Researcher: The target is a DUF5067 domain-containing protein from Staphylococcus, possibly just one domain of it: MKKGIVLIMMSLLLVACGNSEDKGKEKAEKPTKENTTETLKLSDAEQYKPEGEFKGKHYETKKFKVDFQKMSRVEMTGFDNKKFQAIVIGYEVTNKSDEKISAIDAWIKGFNIYQEVDGKAKELEVTPLLDDSHKSEYDMLSDKKIKKGGKYKAMILFKLENTSDPIIIEGTNENHESLGKQKFKLEAFNDGKF

The starting nanobody, numbered sequentially along its chain, is: EVQLVESGGGLVQPGGSLRLSCAASGRTSSIYVMAWFRQAPGQEREFVAGINLLQGSTLYADSVRGRFTNSRDNSKNTLYLQMNSLRAEDTAVYYCAAVLLGDGSGTNNPKDMLYWGQGTLVTVSS

Backbone model:
Amino acid sequence: MKKGIVLIMMSLLLVACGNSEDKGKEKAEKPTKENTTETLKLSDAEQYKPEGEFKGKHYETKKFKVDFQKMSRVEMTGFDNKKFQAIVIGYEVTNKSDEKISAIDAWIKGFNIYQEVDGKAKELEVTPLLDDSHKSEYDMLSDKKIKKGGKYKAMILFKLENTSDPIIIEGTNENHESLGKQKFKLEAFNDGKF
Amino acid sequence: EVQLVESGGGLVQPGGSLRLSCAASGRTSSIYVMAWFRQAPGQEREFVAGINLLQGSTLYADSVRGRFTNSRDNSKNTLYLQMNSLRAEDTAVYYCAAVLLGDGSGTNNPKDMLYWGQGTLVTVSS
Repeated sequence: MKKGIVLIMMSLLLVACGNSEDKGKEKAEKPTKENTTETLKLSDAEQYKPEGEFKGKHYETKKFKVDFQKMSRVEMTGFDNKKFQAIVIGYEVTNKSDEKISAIDAWIKGFNIYQEVDGKAKELEVTPLLDDSHKSEYDMLSDKKIKKGGKYKAMILFKLENTSDPIIIEGTNENHESLGKQKFKLEAFNDGKF
Repeated sequence: EVQLVESGGGLVQPGGSLRLSCAASGRTSSIYVMAWFRQAPGQEREFVAGINLLQGSTLYADSVRGRFTNSRDNSKNTLYLQMNSLRAEDTAVYYCAAVLLGDGSGTNNPKDMLYWGQGTLVTVSS
């Protein structure tokens, strides 16, 4: 939607800088006078931090928390009757806001998930559980709305691109800003049946 | 629960085109996959085309790739299958299918999450 516009605006900002180099204000050579300018400059560059955090298996913004509680690997049969490998993530969502969200809403708003293939991150596809029915404390792909202060356990499945490369999960906040990436070796998906 | 009603089937000559529709009603906001399957006489039901509504990705069976196109109404309640360059082997009953998000019951049974329409017949014949 706005990718090209953002790139254009970044370029235009750089071009405008060269025109107003008015008379380099050299007067601030003295340490006391330059402290204010240098402080503001360093402060601007170092202090920006996206709202929220994602570390290990914990994600939290002011709107909601997500905790990954169980991670497994399963073999599945697809619509085309071909077998494939998938991972399953059991997670708990805590809604901290007045907006009612579901566990699947929280996943979509909070995460991107990839596998590294040929040096590139490939986004993994959500897949339904098409095999045997299960009773579980984790509801598959739940759209049940969670009230403020409520908690809900869900599971989500992703089709693997291969059985050797690690999983990369990126956290994102409501403004689509990255909260960092967590890398999981496929060995970490060993918590058994859901 | 969701109800799926296919339409647009009919008789068409080889090389012709048809557009199938699948109208969904009921718990439609919970649908995250919609797909077309087909079943020819004496054959097992086979996958034709699908769309993952959470991610926008599409998948086509090899036998129809390049000839068939999935699309959706902006309302998200209707799935279309545009079928071009039709061949005799495309003759089948075409079924719409939907996979729904879980309803919070704690039961992860695919049969409770996978819904089928009643089908629409496509006949490709001179």

Modeller: All structures and binding effects here are computed, and none has been tested by experiment.

Researcher: The first trial is N52F in CDR2, where Asn52 hydrogen-bonds to the backbone of target Val126. What happens?

Modeller: It ranks about the same, so the starting design remains the running best. Phe52 gives up the bond and packs against target Pro128, perhaps an even trade.

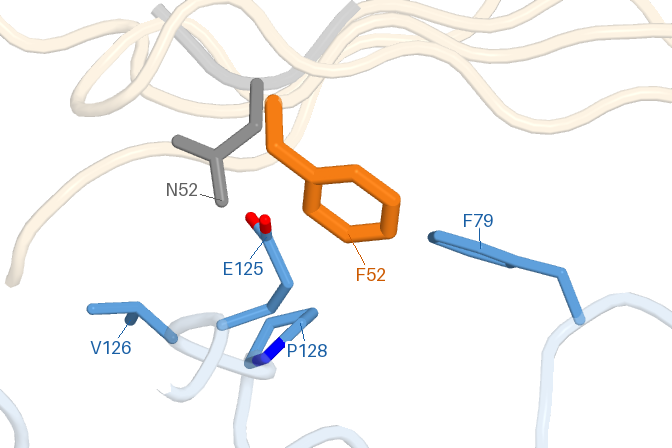
N52F near target Val126 and Pro128, with the old side chain gray, the new one orange and target residues blue. Only one of the repeated predictions is pictured each time, with dashes for its possible hydrogen bonds; only those that persist from model to model count as bonds in the text.

Researcher: What about S30Q/G104T/P110S? In CDR1, Ser30 hydrogen-bonds to target Asp143. In CDR3, Gly104 only grazes the target, while Pro110 rests on its Leu130, Asp131 and Ser133.

Modeller: Computed binding goes down. Gln30 keeps the bond and Thr104 stays peripheral, but Ser110 retains only target Leu130. Losing proline's packing is a plausible cause, though the substitutions aren't separated.

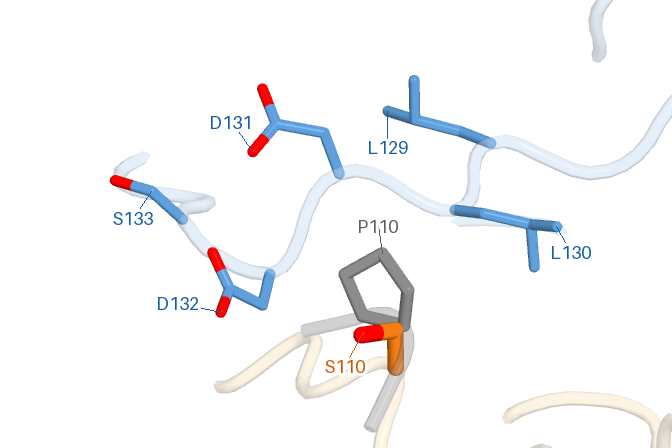
P110S beside target Leu130, Asp131 and Ser133.

Researcher: Next is Y32L in CDR1. Tyr32 lies against target Pro128 and Leu141.

Modeller: This ranks better and becomes the running best. Leu32 keeps both contacts and adds target Val126, while binder Val33 reaches target Pro128 and binder Leu54 reaches target Ile108. The smaller side chain probably lets its neighbours settle onto this hydrophobic patch.

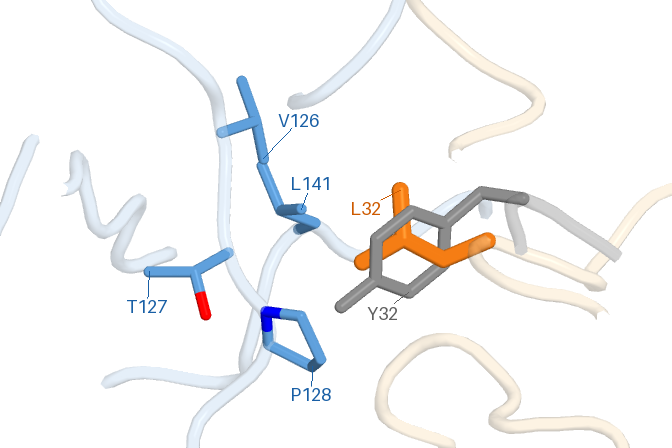
Y32L with target Val126, Pro128 and Leu141.

Researcher: And R27A/L32V/Q55K? Arg27 in CDR1 forms a salt bridge with target Asp143, Leu32 sits on that patch, and Gln55 in CDR2 hydrogen-bonds to the backbone of target Leu124 and Val126.

Modeller: It ranks far worse, with no reliable placement of the nanobody. Alanine cannot form the salt bridge, valine has less reach, and lysine lacks glutamine's amide. Any of these could contribute.

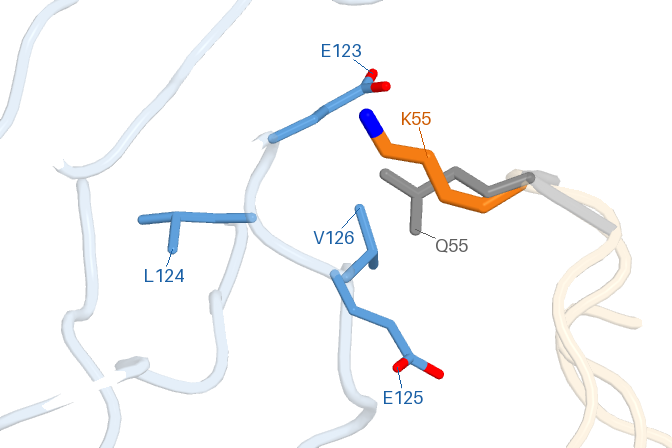
Q55K overlaid on the earlier pose, near target Leu124, Glu125 and Val126.

Researcher: How does L32D/G102V/G104Y fare? Besides Leu32, it replaces two CDR3 glycines whose backbones hydrogen-bond to the target, Gly102 to Met140 and Gly104 to Asp139.

Modeller: The modelled interaction gets much weaker, and the pose shifts. Asp32 has no lasting contact, Val102 meets target Ile104, Leu141 and Ser142, and Tyr104 meets target Asp143. A charge likely suits the hydrophobic patch poorly, and the added bulk may distort CDR3.

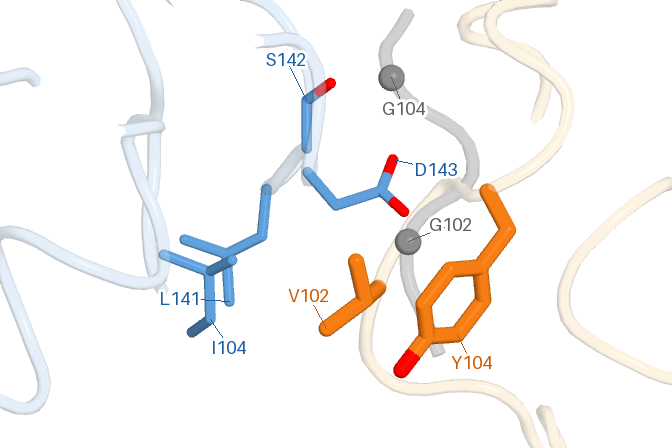
G102V/G104Y near target Ile104, Leu141 and Asp143, with the old binder overlaid on the new pose.

Researcher: Take G102N alone, again replacing the glycine that pairs with the backbone of target Met140.

Modeller: It is computed to be favorable and is carried forward. Asn102 makes backbone bonds with target Leu141 and Asp143, although binder residues 104 and 106 each lose a hydrogen bond and Leu32 leaves target Leu141. Asparagine tolerates glycine-like backbone angles while being less flexible, so it may steady the loop.

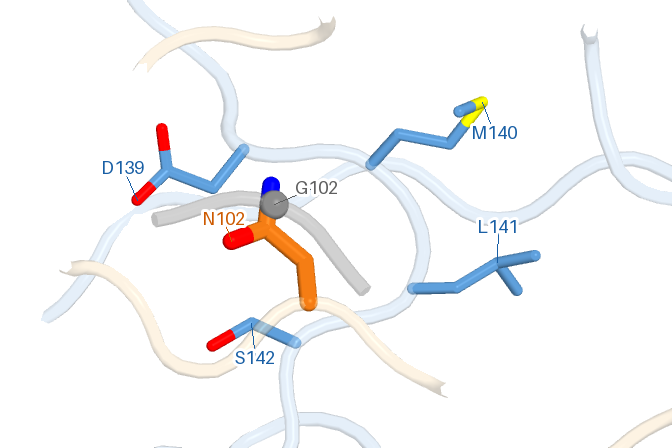
G102N alongside target Met140, Leu141 and Ser142.

Researcher: What does L32Y do in this background, where Leu32 packs against target Pro128?

Modeller: The result is inferior by the score. Tyr32 touches target Val126, Pro128 and Leu141, but binder Leu54 loses target Ile108 and Val126. As in the earlier comparison, the ring seems to gain its contacts at a neighbour's expense.

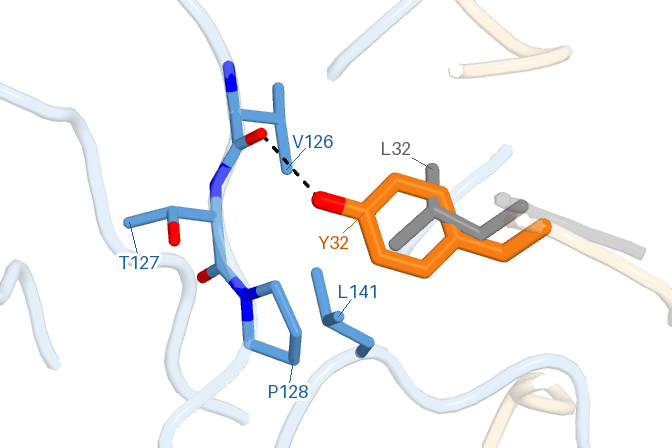
L32Y with target Val126, Pro128 and Leu141.

Researcher: Then comes L32F/S57T/N102S. Leu32 rests on target Pro128, Ser57 in CDR2 hydrogen-bonds to target Glu125, and Asn102 pairs with the target's backbone.

Modeller: Computed binding drops sharply, and no trustworthy pose emerges. Phenylalanine may share tyrosine's drawback at position 32, but I can't disentangle that from the other substitutions.

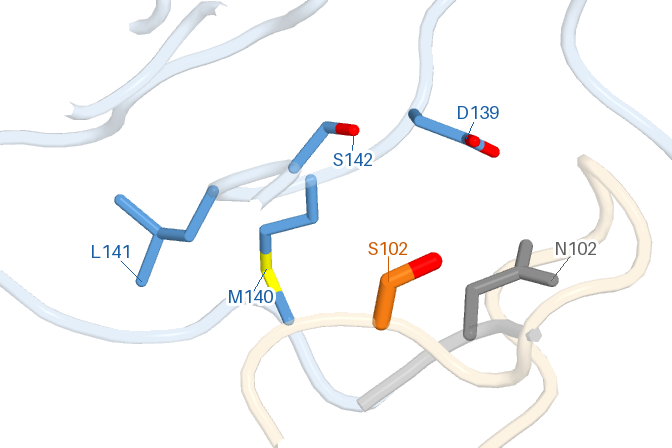
N102S near target Met140, Leu141 and Ser142.

Researcher: What of S30P/L32I/G106M? Ser30 bonds to target Asp143, Leu32 contacts target Pro128, and Gly106 in CDR3 just brushes target Asp139.

Modeller: That is computed to be strongly unfavorable. Pro30 loses the bond, and binder Arg27 loses its salt bridge to the same aspartate. Ile32 only skims target Leu141, and Met106 adds no real contact. CDR1 appears to lose its hold, though no single substitution can be blamed.

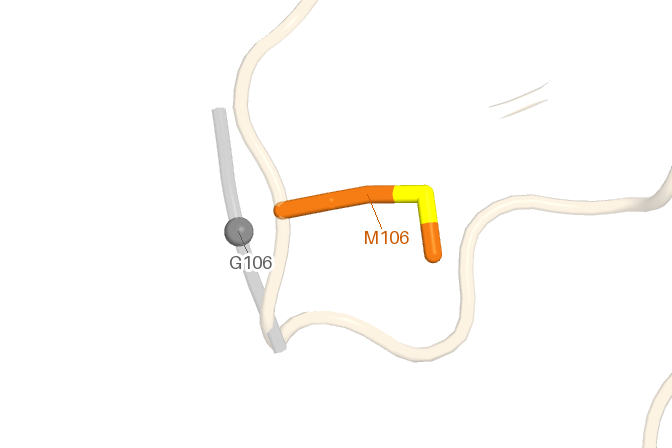
G106M, with no target residue close enough to be drawn.

Researcher: Consider V99Y/L101Y/G104K, all in CDR3. Val99 packs against target Phe79, Pro128 and Leu130, and Leu101 against target Ile104, Leu141 and Asp143. Gly104 makes only glancing contact.

Modeller: The modelled interaction gets stronger, making this the running best. Tyr99 keeps valine's partners, adds target Leu129 and hydrogen-bonds to its backbone. Tyr101 retains target Ile104 and Asp143, while Lys104 stays at the edge. Binder Asn102 also gains a bond to the backbone of target Met140. Tyrosine's reach and hydroxyl at 99 could explain the gain, but the credit belongs to the set.

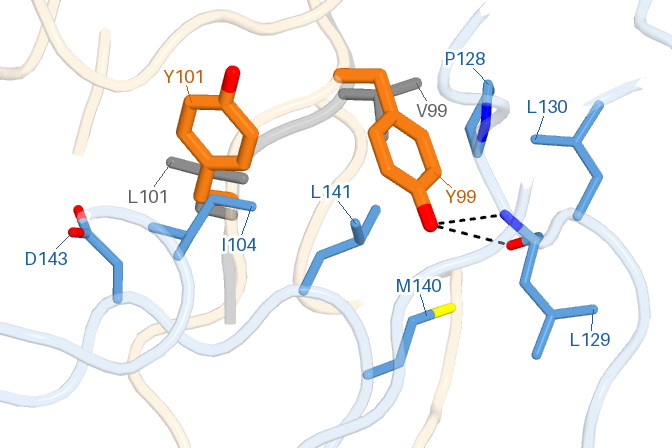
V99Y/L101Y among target Ile104, Pro128, Leu129, Leu130 and Asp143.

Researcher: Now P110K. Pro110 lies against target Leu130 and Asp131.

Modeller: It ranks worse. Lys110 forms a salt bridge with target Asp132 and hydrogen bonds to the target's backbone, yet loses the packing on Leu130. An exposed charge pair probably cannot repay the loss of proline's packing and rigidity.

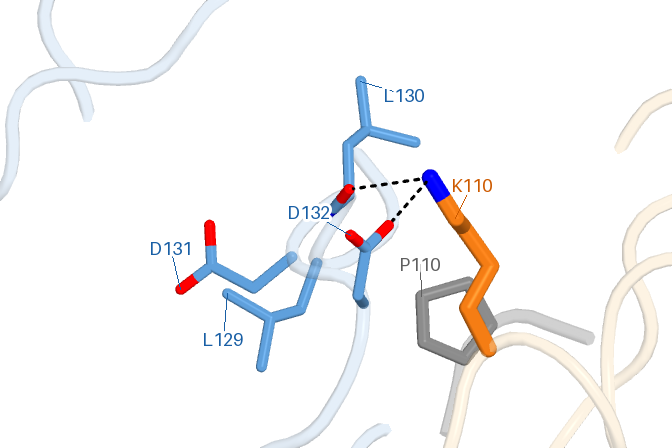
P110K beside target Leu130, Asp131 and Asp132.

Researcher: And S105K, where Ser105 in CDR3 touches target Lys144?

Modeller: Computed binding is essentially unchanged, so the serine stays. Lys105 touches the same residue despite the like charge, perhaps because both flexible side chains can point their tips into solvent.

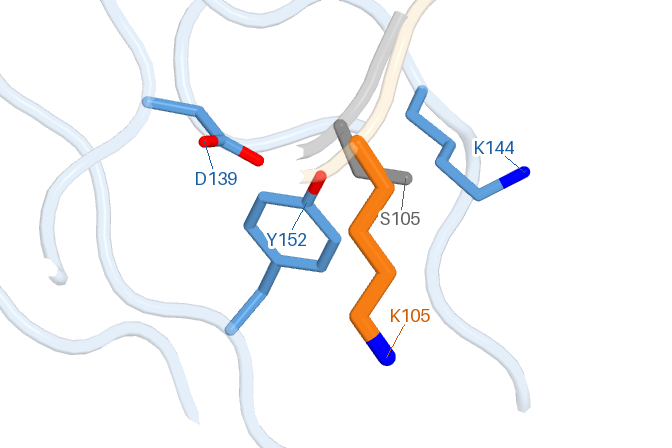
S105K near target Asp139, Lys144 and Tyr152.

Researcher: How about Y101L/S105D/M113N? These CDR3 residues all contact the target: Tyr101 at Ile104 and Asp143, Ser105 at Lys144, and Met113 at Met140.

Modeller: The combination is inferior by the score. Leu101 keeps its partners and adds target Leu141. Asp105 forms a salt bridge with target Lys144 and a hydrogen bond to Tyr152, but sits close to the like-charged Asp139. Asn113 makes no persistent contact. Lost methionine packing and charge repulsion are both candidate causes.

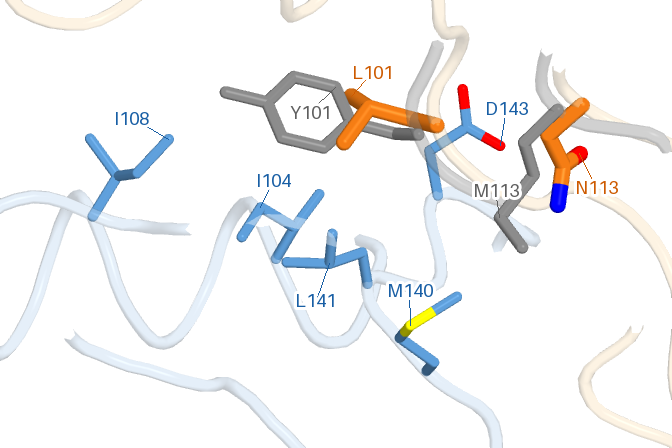
Y101L/M113N with target Ile104, Met140, Leu141 and Asp143.

Researcher: What does S105E alone do to the contact with target Lys144?

Modeller: The ranking hardly moves, and the running best stands. Glu105 forms a salt bridge with that lysine and packs against target Tyr152. Water probably competes well enough here to cancel the benefit.

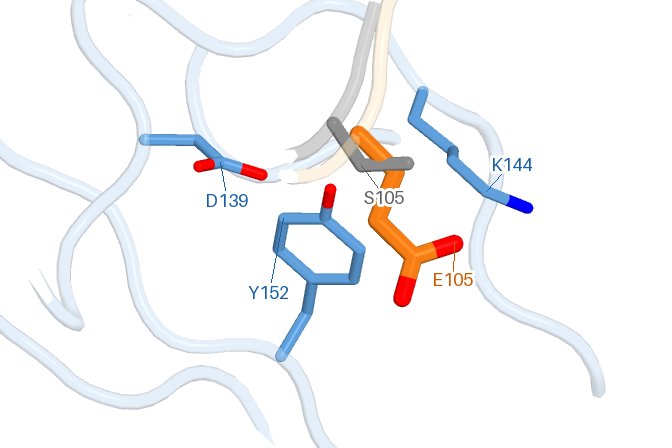
S105E near target Lys144 and Tyr152.

Researcher: Next is P110E, replacing the proline against target Leu130 and Asp131.

Modeller: The modelled interaction becomes far weaker, with no dependable pose. Glutamate would both remove the ring and bring negative charge toward target Asp131 and Asp132, which may be why it fares worse than lysine.

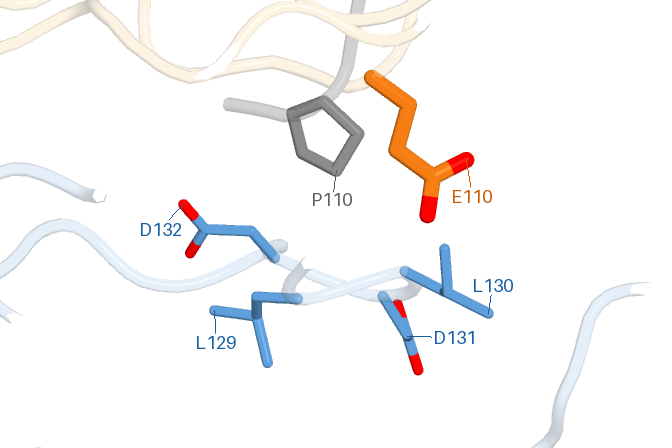
P110E beside target Leu130, Asp131 and Asp132.

Researcher: And S105G, removing the side chain that touches target Lys144?

Modeller: It is level by the score and isn't kept. Gly105 only grazes target Asp139 and Tyr152. With lysine, glutamate and glycine all matching serine, this side chain seems to contribute little.

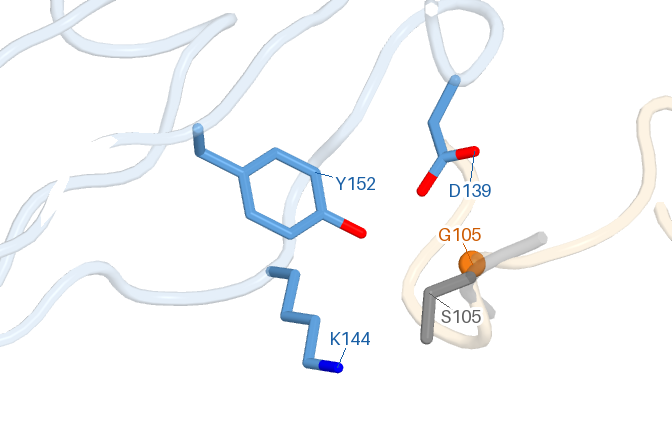
S105G near target Asp139, Lys144 and Tyr152.

Researcher: What about L114V in CDR3? Leu114 makes slight contact with target Phe79.

Modeller: It is computed to be neutral, leaving the running best in place. Val114 has no sustained contact, and binder Tyr99 loses target Leu129 and Leu130. That this costs nothing cautions against leaning heavily on those tyrosine contacts as an explanation.

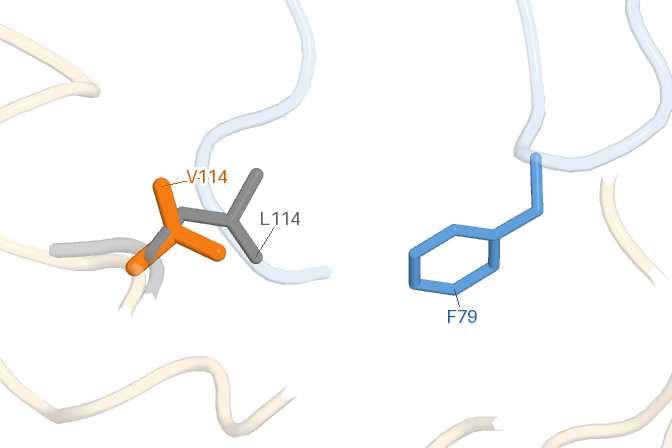
L114V near target Phe79.

Researcher: How does S57R/N102H/P110K fare? Ser57 bonds to target Glu125, Asn102 to the backbone of target Met140, Leu141 and Asp143, and Pro110 packs against target Leu130 and Asp131.

Modeller: Computed binding falls steeply. Arg57 lies against the glutamate without a hydrogen bond or salt bridge, while His102 and Lys110 only skim the target. P110K was already unfavorable alone, and losing the bonds at 57 and 102 probably compounds it.

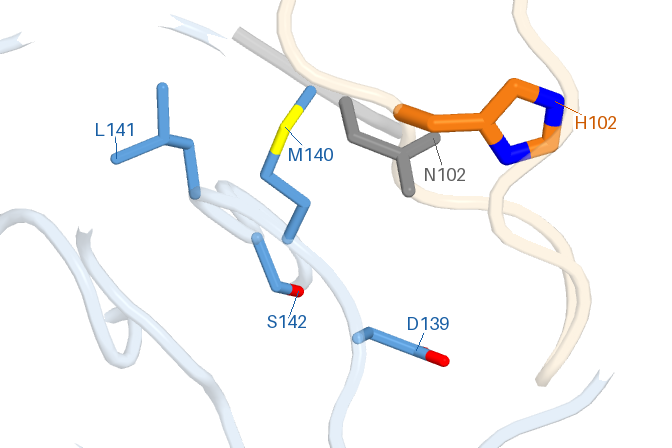
N102H alongside target Met140, Leu141 and Ser142.

Researcher: Which design is best overall?

Modeller: The one carrying Y32L/V99Y/L101Y/G102N/G104K. It ranks far better than the start, and its interface is predicted with confidence: EVQLVESGGGLVQPGGSLRLSCAASGRTSSILVMAWFRQAPGQEREFVAGINLLQGSTLYADSVRGRFTNSRDNSKNTLYLQMNSLRAEDTAVYYCAAYLYNDKSGTNNPKDMLYWGQGTLVTVSS

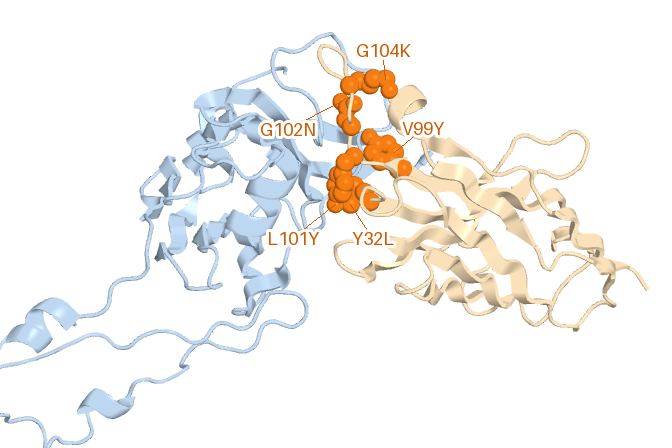
The final complex, with the target pale blue, the binder pale orange and side chains that differ from the start as orange spheres.

Researcher: So what does this target want from a binder?

Modeller: The predictions favor close hydrophobic packing combined with hydrogen bonds to the target's exposed loop backbone. Around target Val126 and Pro128, they prefer leucine to tyrosine at binder position 32. Along target Met140 to Asp143, they prefer asparagine to glycine at 102, and against target Leu130 they favor proline at 110. Tyrosines at 99 and 101, covering target Phe79, Pro128 and Ile104, are supported only as a set with Lys104.

Other contacts look worth keeping, though they were changed only in combinations: binder Arg27 and Ser30 on target Asp143, binder Gln55 and Ser57 along target Leu124 to Val126, and binder Met113 on target Met140. Binder positions 52, 105 and 114 tolerate the single substitutions tried.

The models argue against charge at binder position 110, especially negative charge, and against counting on new surface salt bridges. Every combination that replaced Leu32 or Asn102 also ranked far worse, so both are best left in place.